User: The target is the Phage-Barnase-EndoU-ColicinE5/D-RelE like nuclease 3 domain-containing protein from the Patescibacteria group.

Target sequence: MLQLTDEQFDKLKSNSEELYKSIGEIYCPYFKEKIVFNAKGLEHLKFKSKNHARSRDDQYIRLKLLHLAPKILELSKTIQGFSERKIFELNRSNHRNEKILVDVNYYEFVAVLEEVRVRIIIKKVGTAPKYFWSIIPHWKVDKITGKRKMNYGNPEDD

Starting binder: MLTAKELLDYMEKEGYKSVDVITEDGHELTLYYNAEKGDAALYYNKDGKAIEIFDSELDAELEDVDLEDLSDEEAKEFIVEEIEEQGDFEVQ

This is the structural model for those sequences.
Amino acid sequence: MLQLTDEQFDKLKSNSEELYKSIGEIYCPYFKEKIVFNAKGLEHLKFKSKNHARSRDDQYIRLKLLHLAPKILELSKTIQGFSERKIFELNRSNHRNEKILVDVNYYEFVAVLEEVRVRIIIKKVGTAPKYFWSIIPHWKVDKITGKRKMNYGNPEDD
Amino acid sequence: MLTAKELLDYMEKEGYKSVDVITEDGHELTLYYNAEKGDAALYYNKDGKAIEIFDSELDAELEDVDLEDLSDEEAKEFIVEEIEEQGDFEVQ
Repeated sequence: MLQLTDEQFDKLKSNSEELYKSIGEIYCPYFKEKIVFNAKGLEHLKFKSKNHARSRDDQYIRLKLLHLAPKILELSKTIQGFSERKIFELNRSNHRNEKILVDVNYYEFVAVLEEVRVRIIIKKVGTAPKYFWSIIPHWKVDKITGKRKMNYGNPEDD
Repeated sequence: MLTAKELLDYMEKEGYKSVDVITEDGHELTLYYNAEKGDAALYYNKDGKAIEIFDSELDAELEDVDLEDLSDEEAKEFIVEEIEEQGDFEVQ
């Protein structure tokens, strides 16, 4: 049910990508270190996975909320979630390529700003710097239609 | 050796919900796959321990993918993309 023209969407996307590239790094009080806004995070706003682009509506919503991410992160003194897993990462050593097992950490921040409740995910792979991974509307599934709807900061939706 | 897609196809055809495999690099893994629910998990078996290296429900949440909105084929392709990073597999 998106009412944007192609031109309006393209303008939003272009402006949001310029914004993203201007952020660079944001100091986060919780981590007491900077979080990088790199190409991986920008790509993840547009793609679900390597071969699956997000729908125009899903891209629009995330790009519209993007400006909230640096604002929330620079004020964040707590996190609301943490997940850890391991992955194999290619390592070039001893004159050969080999996969080594490294940690992947995901850090979740949930905040309400400008009357919108959002989730921000920060990702860290191995010893690399933490970087912006995702900003996600805090969806609530409509119990009657089964469709997602925007969560507008209602405390009962935690 | 089987690709990720061929491995899932094999599991569906045989009715297996789990298989032990070895990758090209010699890593021993266990793949759990439930085609009806559209979920999977992958474990690396080392020194008598099983280390989870992929869980489709966790990955979907962290990748901002709603598995309920995916068709069975889309859910399978999501899983294929994630496990194909391990290379090809030899079923044990």

All structures and outcomes here are computed predictions, not laboratory measurements. In the first round, what does I53L do alongside Q86N, written I53→L/Q86→N?

Expert: Binder I53 rests against target K86 and F88, and binder Q86 has a backbone hydrogen bond to target K99. The pair is predicted to be helpful, and this variant becomes the parent for further substitutions. L53 keeps both contacts, N86 only grazes the target, and binder E52 and L58 now reach target R85. That may explain the gain, though neither substitution can be credited alone.

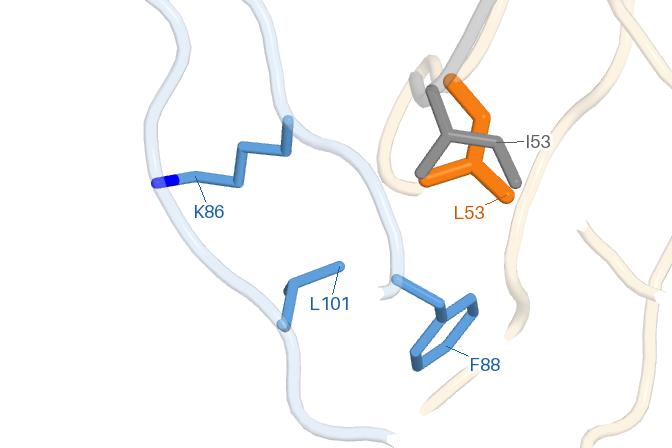
Binder I53→L, with the old side chain gray, the new one orange, and target K86, F88 and L101 blue. These views use one predicted model apiece and draw its polar contacts as dashes; some don't hold up in repeat predictions, and the text doesn't count them.

User: What about L53→E/L62→N?

Expert: Binder L53 touches target K86 and F88, while L62 lies against target S83, R85 and Y106. The variant scores far below the parent, with no reliable placement on the target. Polar side chains probably cannot replace the leucines' nonpolar packing.

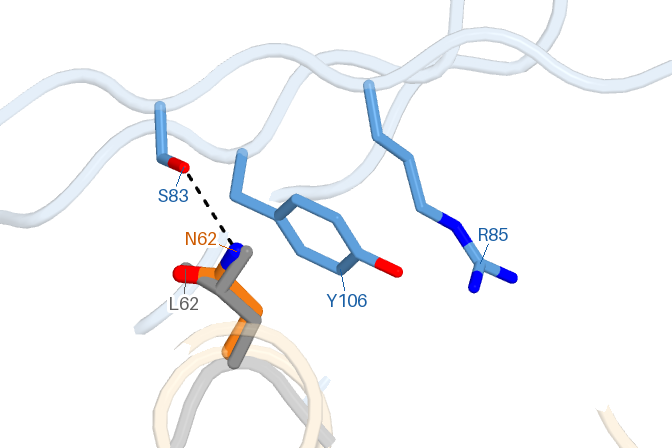
Binder L62→N, with target S83, R85 and Y106.

User: How does L58→S/D66→S fare?

Expert: Binder L58 leans on target R85, and D66 has no lasting contact. The modelled interaction gets weaker, so the parent stays. S58 hydrogen-bonds to that arginine, but binder E52 stops packing against it. Covering the arginine's hydrocarbon stem may matter more than an exposed hydrogen bond.

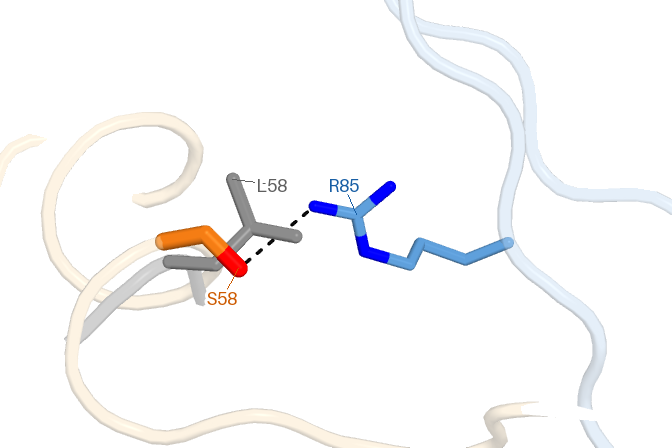
Binder L58→S beside target R85.

User: And L53→F/E77→F?

Expert: Binder L53, on strand 4, meets target K86 and F88; E77, in helix 3, hydrogen-bonds to target H52. The pair is predicted to be very harmful and is dropped. No dependable complex emerges, so crowding by the rings and loss of the hydrogen bond are only possible explanations.

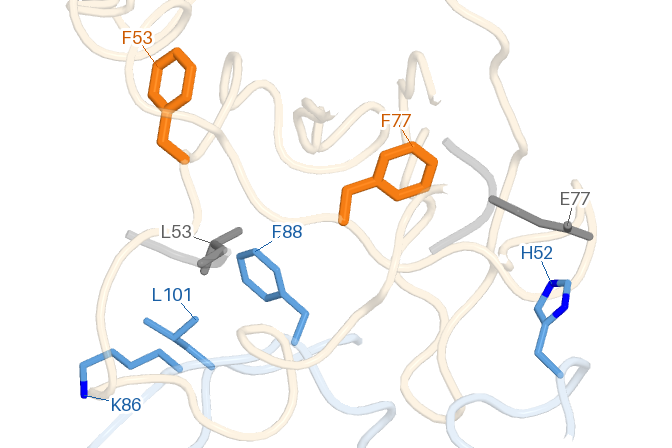
Binder L53→F/E77→F laid onto the parent's pose, with target H52, K86, F88 and L101.

User: What happens with L62→M/E77→S?

Expert: Binder L62, in helix 2, contacts target S83, R85 and Y106, and E77 bonds to target H52. The substitutions are predicted to be harmless, with no gain, and the parent stays. M62 still meets target S83 and Y106, and S77 keeps the histidine bond. A flexible nonpolar chain and a small hydroxyl apparently do much the same jobs as the originals.

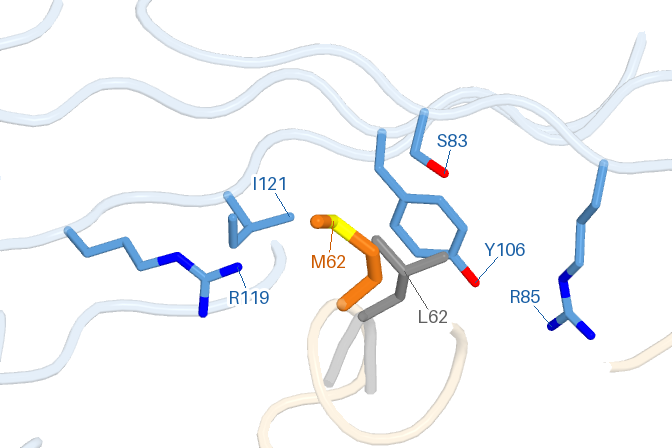
Binder L62→M among target S83, R85, Y106, R119 and I121.

User: What does L58→I/L70→M do?

Expert: Binder L58, in helix 2, touches target R85, and loop residue L70 touches target K48. The modelled interaction gets much stronger, making this the new parent. I58 stays against the arginine, while M70 has no consistent partner in this model. The contacts do not explain so large a gain.

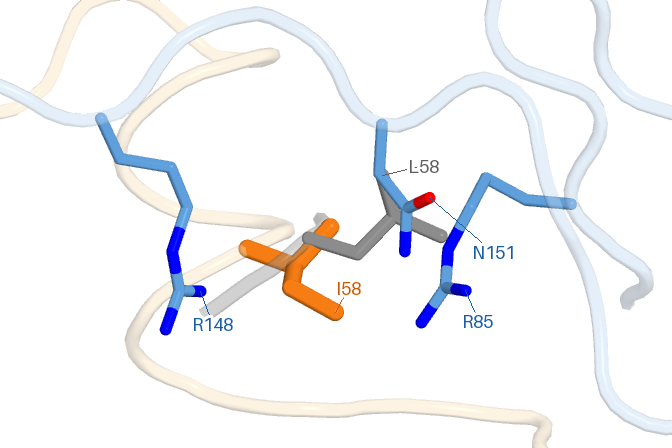
Binder L58→I, with target R85, R148 and N151.

User: How about E57→W/I58→E/E81→Q?

Expert: Binder E57 has no regular partner, I58 rests on target R85, and E81 hydrogen-bonds to target S49 and N51. This scores far below the parent and is set aside. W57 finds no partner, E58 forms a salt bridge with the arginine, and Q81 shifts to target K50. The bridge seemingly cannot make up for the lost packing and loop hydrogen bonds.

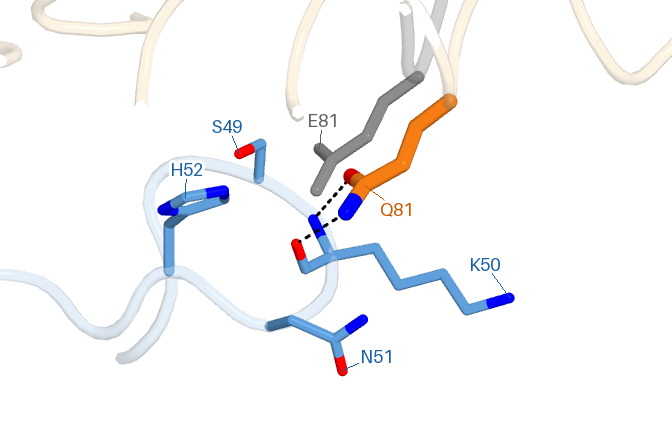
Binder E81→Q beside target S49, K50, N51 and H52.

User: What comes of H27→E/Y44→M?

Expert: Both binder strand residues lie against target F88, and Y44 also reaches target L101. The modelled interaction gets much weaker, so neither is kept. Both replacements still touch the phenylalanine, and E27 pairs with target K99, but binder E85 loses its backbone bond to that lysine. The nonpolar patch may prefer the broad faces of rings.

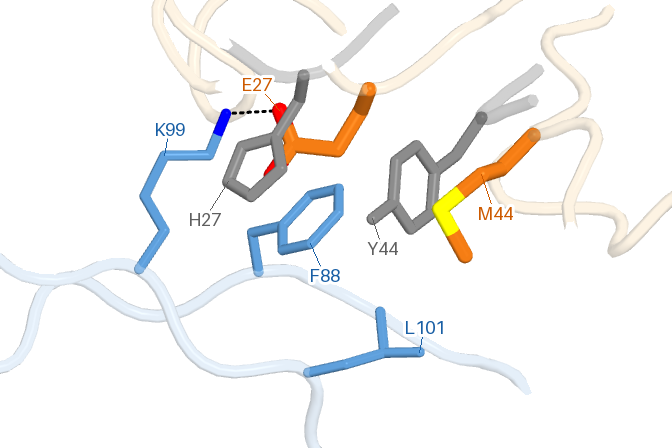
Binder H27→E/Y44→M, with target F88, K99 and L101.

User: And H27→F/E63→Q/F78→W?

Expert: Binder H27 touches target F88; E63 contacts target H44, Y106, K123 and W133; F78 has no stable contact. The variant scores above the parent and replaces it. F27 covers target F88 and K99, Q63 gives up a salt bridge to target K123 but gains a backbone bond to target W133, and W78 brushes target S49 and H52. Binder D66 also pairs with target R62. Broader packing may help, but the contributions cannot be separated.

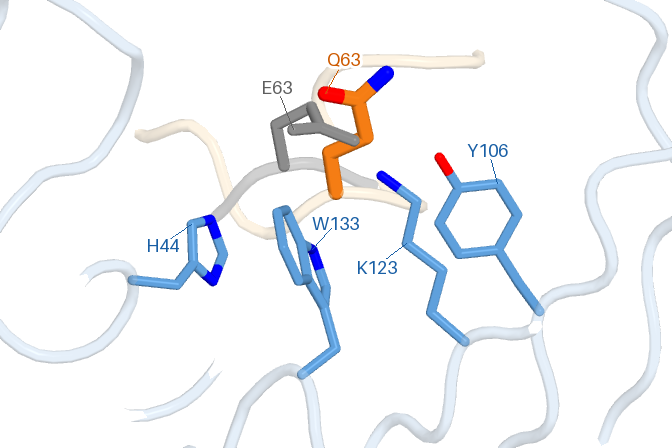
Binder E63→Q among target H44, Y106, K123 and W133.

User: What about E61→W/Q63→V?

Expert: Binder E61 has a backbone hydrogen bond to target R119, and Q63 has such bonds to target H44 and W133. The pair is predicted to be very harmful, leaving the parent in place. The binder's position becomes uncertain. Perhaps a bulky tryptophan or a beta-branched valine distorts helix 2 where its backbone approaches the target.

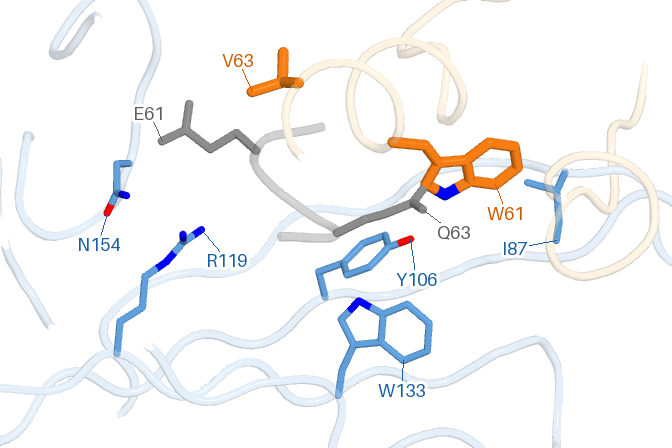
Binder E61→W/Q63→V laid onto the parent's pose, with target I87, Y106, R119 and W133.

User: How does D59→L/E61→S compare?

Expert: Binder D59 forms a salt bridge with target R85, and E61 bonds through its backbone to target R119. The variant scores below the parent and is not kept. L59 merely packs against its arginine, while S61 retains the backbone bond and touches target Y152. Binder E52 also loses its bridge to target R85, so reduced charge pairing is a plausible cause.

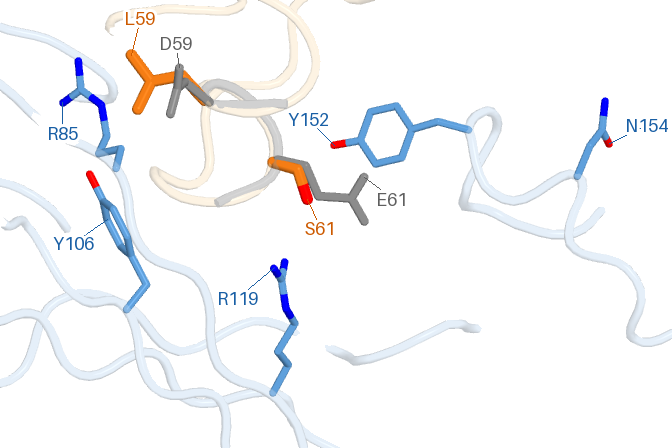
Binder D59→L/E61→S, with target R85, Y106, R119 and Y152.

User: What does Y44→R/L62→F do?

Expert: Binder Y44 covers target F88 and L101, and L62 sits against target S83, R85 and Y106. The modelled interaction gets much weaker, and the parent stands. R44 keeps the same neighbours, while F62 exchanges target R85 for F82, and binder E61 ends up near the like charge of target E108. Either a charge on the nonpolar patch or a ring displacing helix 2 could be responsible.

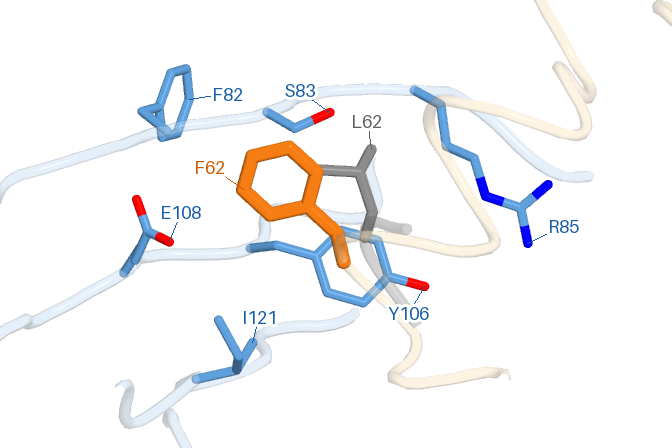
Binder L62→F among target F82, S83, R85, Y106 and E108.

User: And L62→Y/V65→Q/W78→F?

Expert: Binder L62 meets target S83, R85 and Y106, V65 skims target K48, and W78 skims target S49 and H52. The set is predicted to be harmful and is dropped. Y62 and Q65 hydrogen-bond to the target backbone at F82 and K48 respectively, while F78 makes no lasting contact. Binder D66 loses its bridge to target R62, suggesting that the new bonds come at the expense of fit elsewhere.

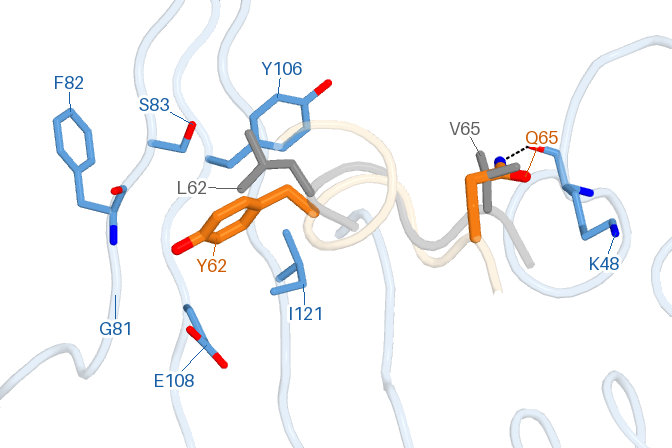
Binder L62→Y/V65→Q, with target K48, F82, S83, Y106 and I121.

User: What happens with E68→W/E84→Q?

Expert: Binder loop residue E68 has no regular partner, and E84 forms a salt bridge with target K50. The variant scores about level with the parent, which stays. Neither new residue holds a target contact. The bridge seems dispensable, perhaps because binder E85 also pairs with that lysine.

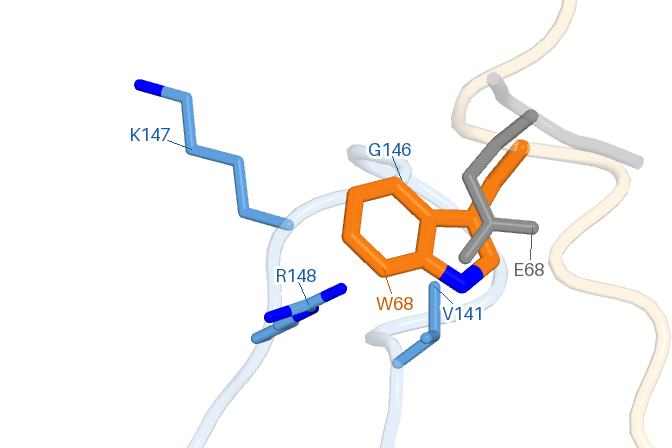
Binder E68→W, with target V141, G146, K147 and R148.

User: How about Q63→W/M70→D?

Expert: Binder Q63 has backbone bonds to target H44 and W133, and in this parent M70 rests on target K48. The pair is predicted to be very harmful and is not carried forward. W63 packs against target W133 but loses the bond to it, while D70 forms a salt bridge with the lysine. Bulk at binder position 63 or lost nonpolar character at 70 may outweigh the new charge pair.

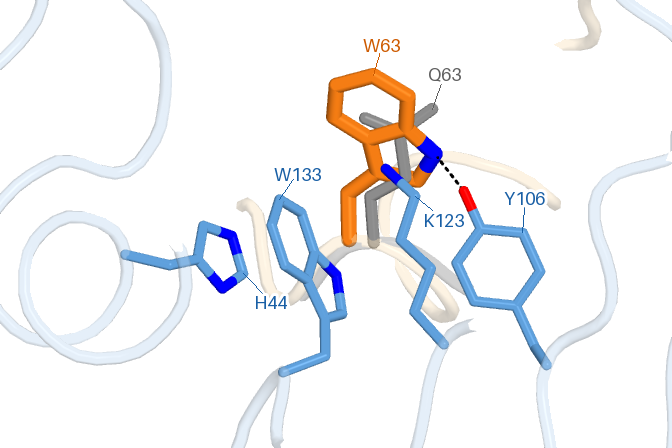
Binder Q63→W among target H44, Y106, K123 and W133.

User: What comes of E52→L/E57→R?

Expert: Binder E52, on strand 4, both packs and pairs charges with target R85; E57 has no steady partner. The modelled interaction gets much weaker, so the parent remains. L52 only grazes target K86, and R57 finds no partner. Losing the bridge probably hurts, as may making the binder less negative against an arginine-rich surface.

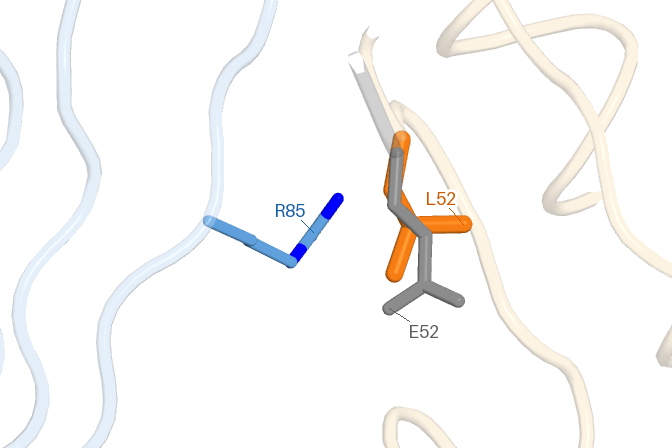
Binder E52→L beside target R85.

User: And L29→E/D64→S/E81→Q?

Expert: Binder L29 lightly touches target F88, D64 forms salt bridges with target R54 and R62, and E81 hydrogen-bonds along the target loop from S49 to H52. This scores far below the parent and yields no trustworthy pose. Serine cannot replace the aspartate's charge, and glutamine may suit the loop less well, but a new charge at binder position 29 could also contribute.

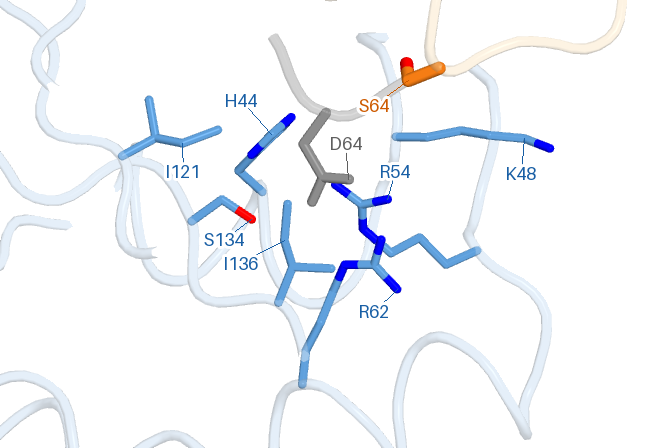
Binder D64→S laid onto the parent's pose, with target R54, R62, S134 and I136.

User: Which design ranks highest overall?

Expert: The parent from round nine, which scores far above the start and carries H27→F/I53→L/L58→I/E63→Q/L70→M/F78→W/Q86→N.

Its sequence: MLTAKELLDYMEKEGYKSVDVITEDGFELTLYYNAEKGDAALYYNKDGKAIELFDSEIDAELQDVDLEDMSDEEAKEWIVEEIEENGDFEVQ

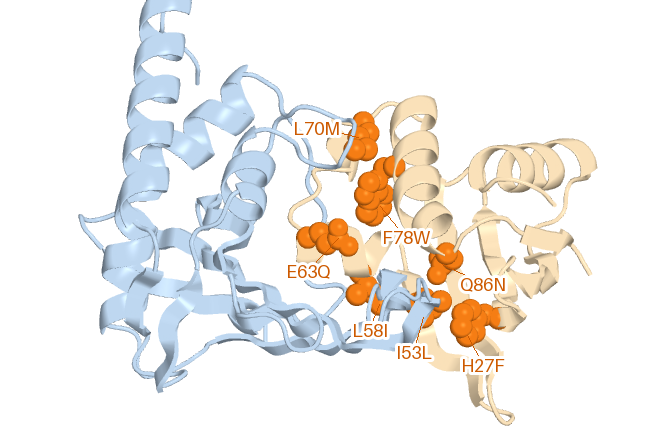
The whole final complex, with the target pale blue, the binder pale orange and side chains that differ from the start as orange spheres.

User: What does this target want from a binder?

Expert: The predictions favor acidic groups facing its arginines: binder E52 and D59 at target R85, and binder D64 and D66 at target R54 and R62. They also favor binder E81 as a hydrogen-bond acceptor for the target's S49 to H52 loop.

Around target K86, F88 and L101, they favor rings at binder positions 27 and 44 and leucine at 53. Medium-sized nonpolar chains suit binder positions 58, 62 and 70, with leucine or methionine at 62. Glutamine suits 63, whose backbone bonds to target H44 and W133. Binder positions 68 and 84 look tolerant, and 77 accepts serine.

The predictions argue against charges at binder positions 27, 44 and 53, aromatic bulk at 53, 62 or 63, and removing the acids at 52, 59, 64 or 81. A new salt bridge or hydrogen bond does not reliably repay lost packing. Since every round combines substitutions, each of these single-position preferences remains an inference.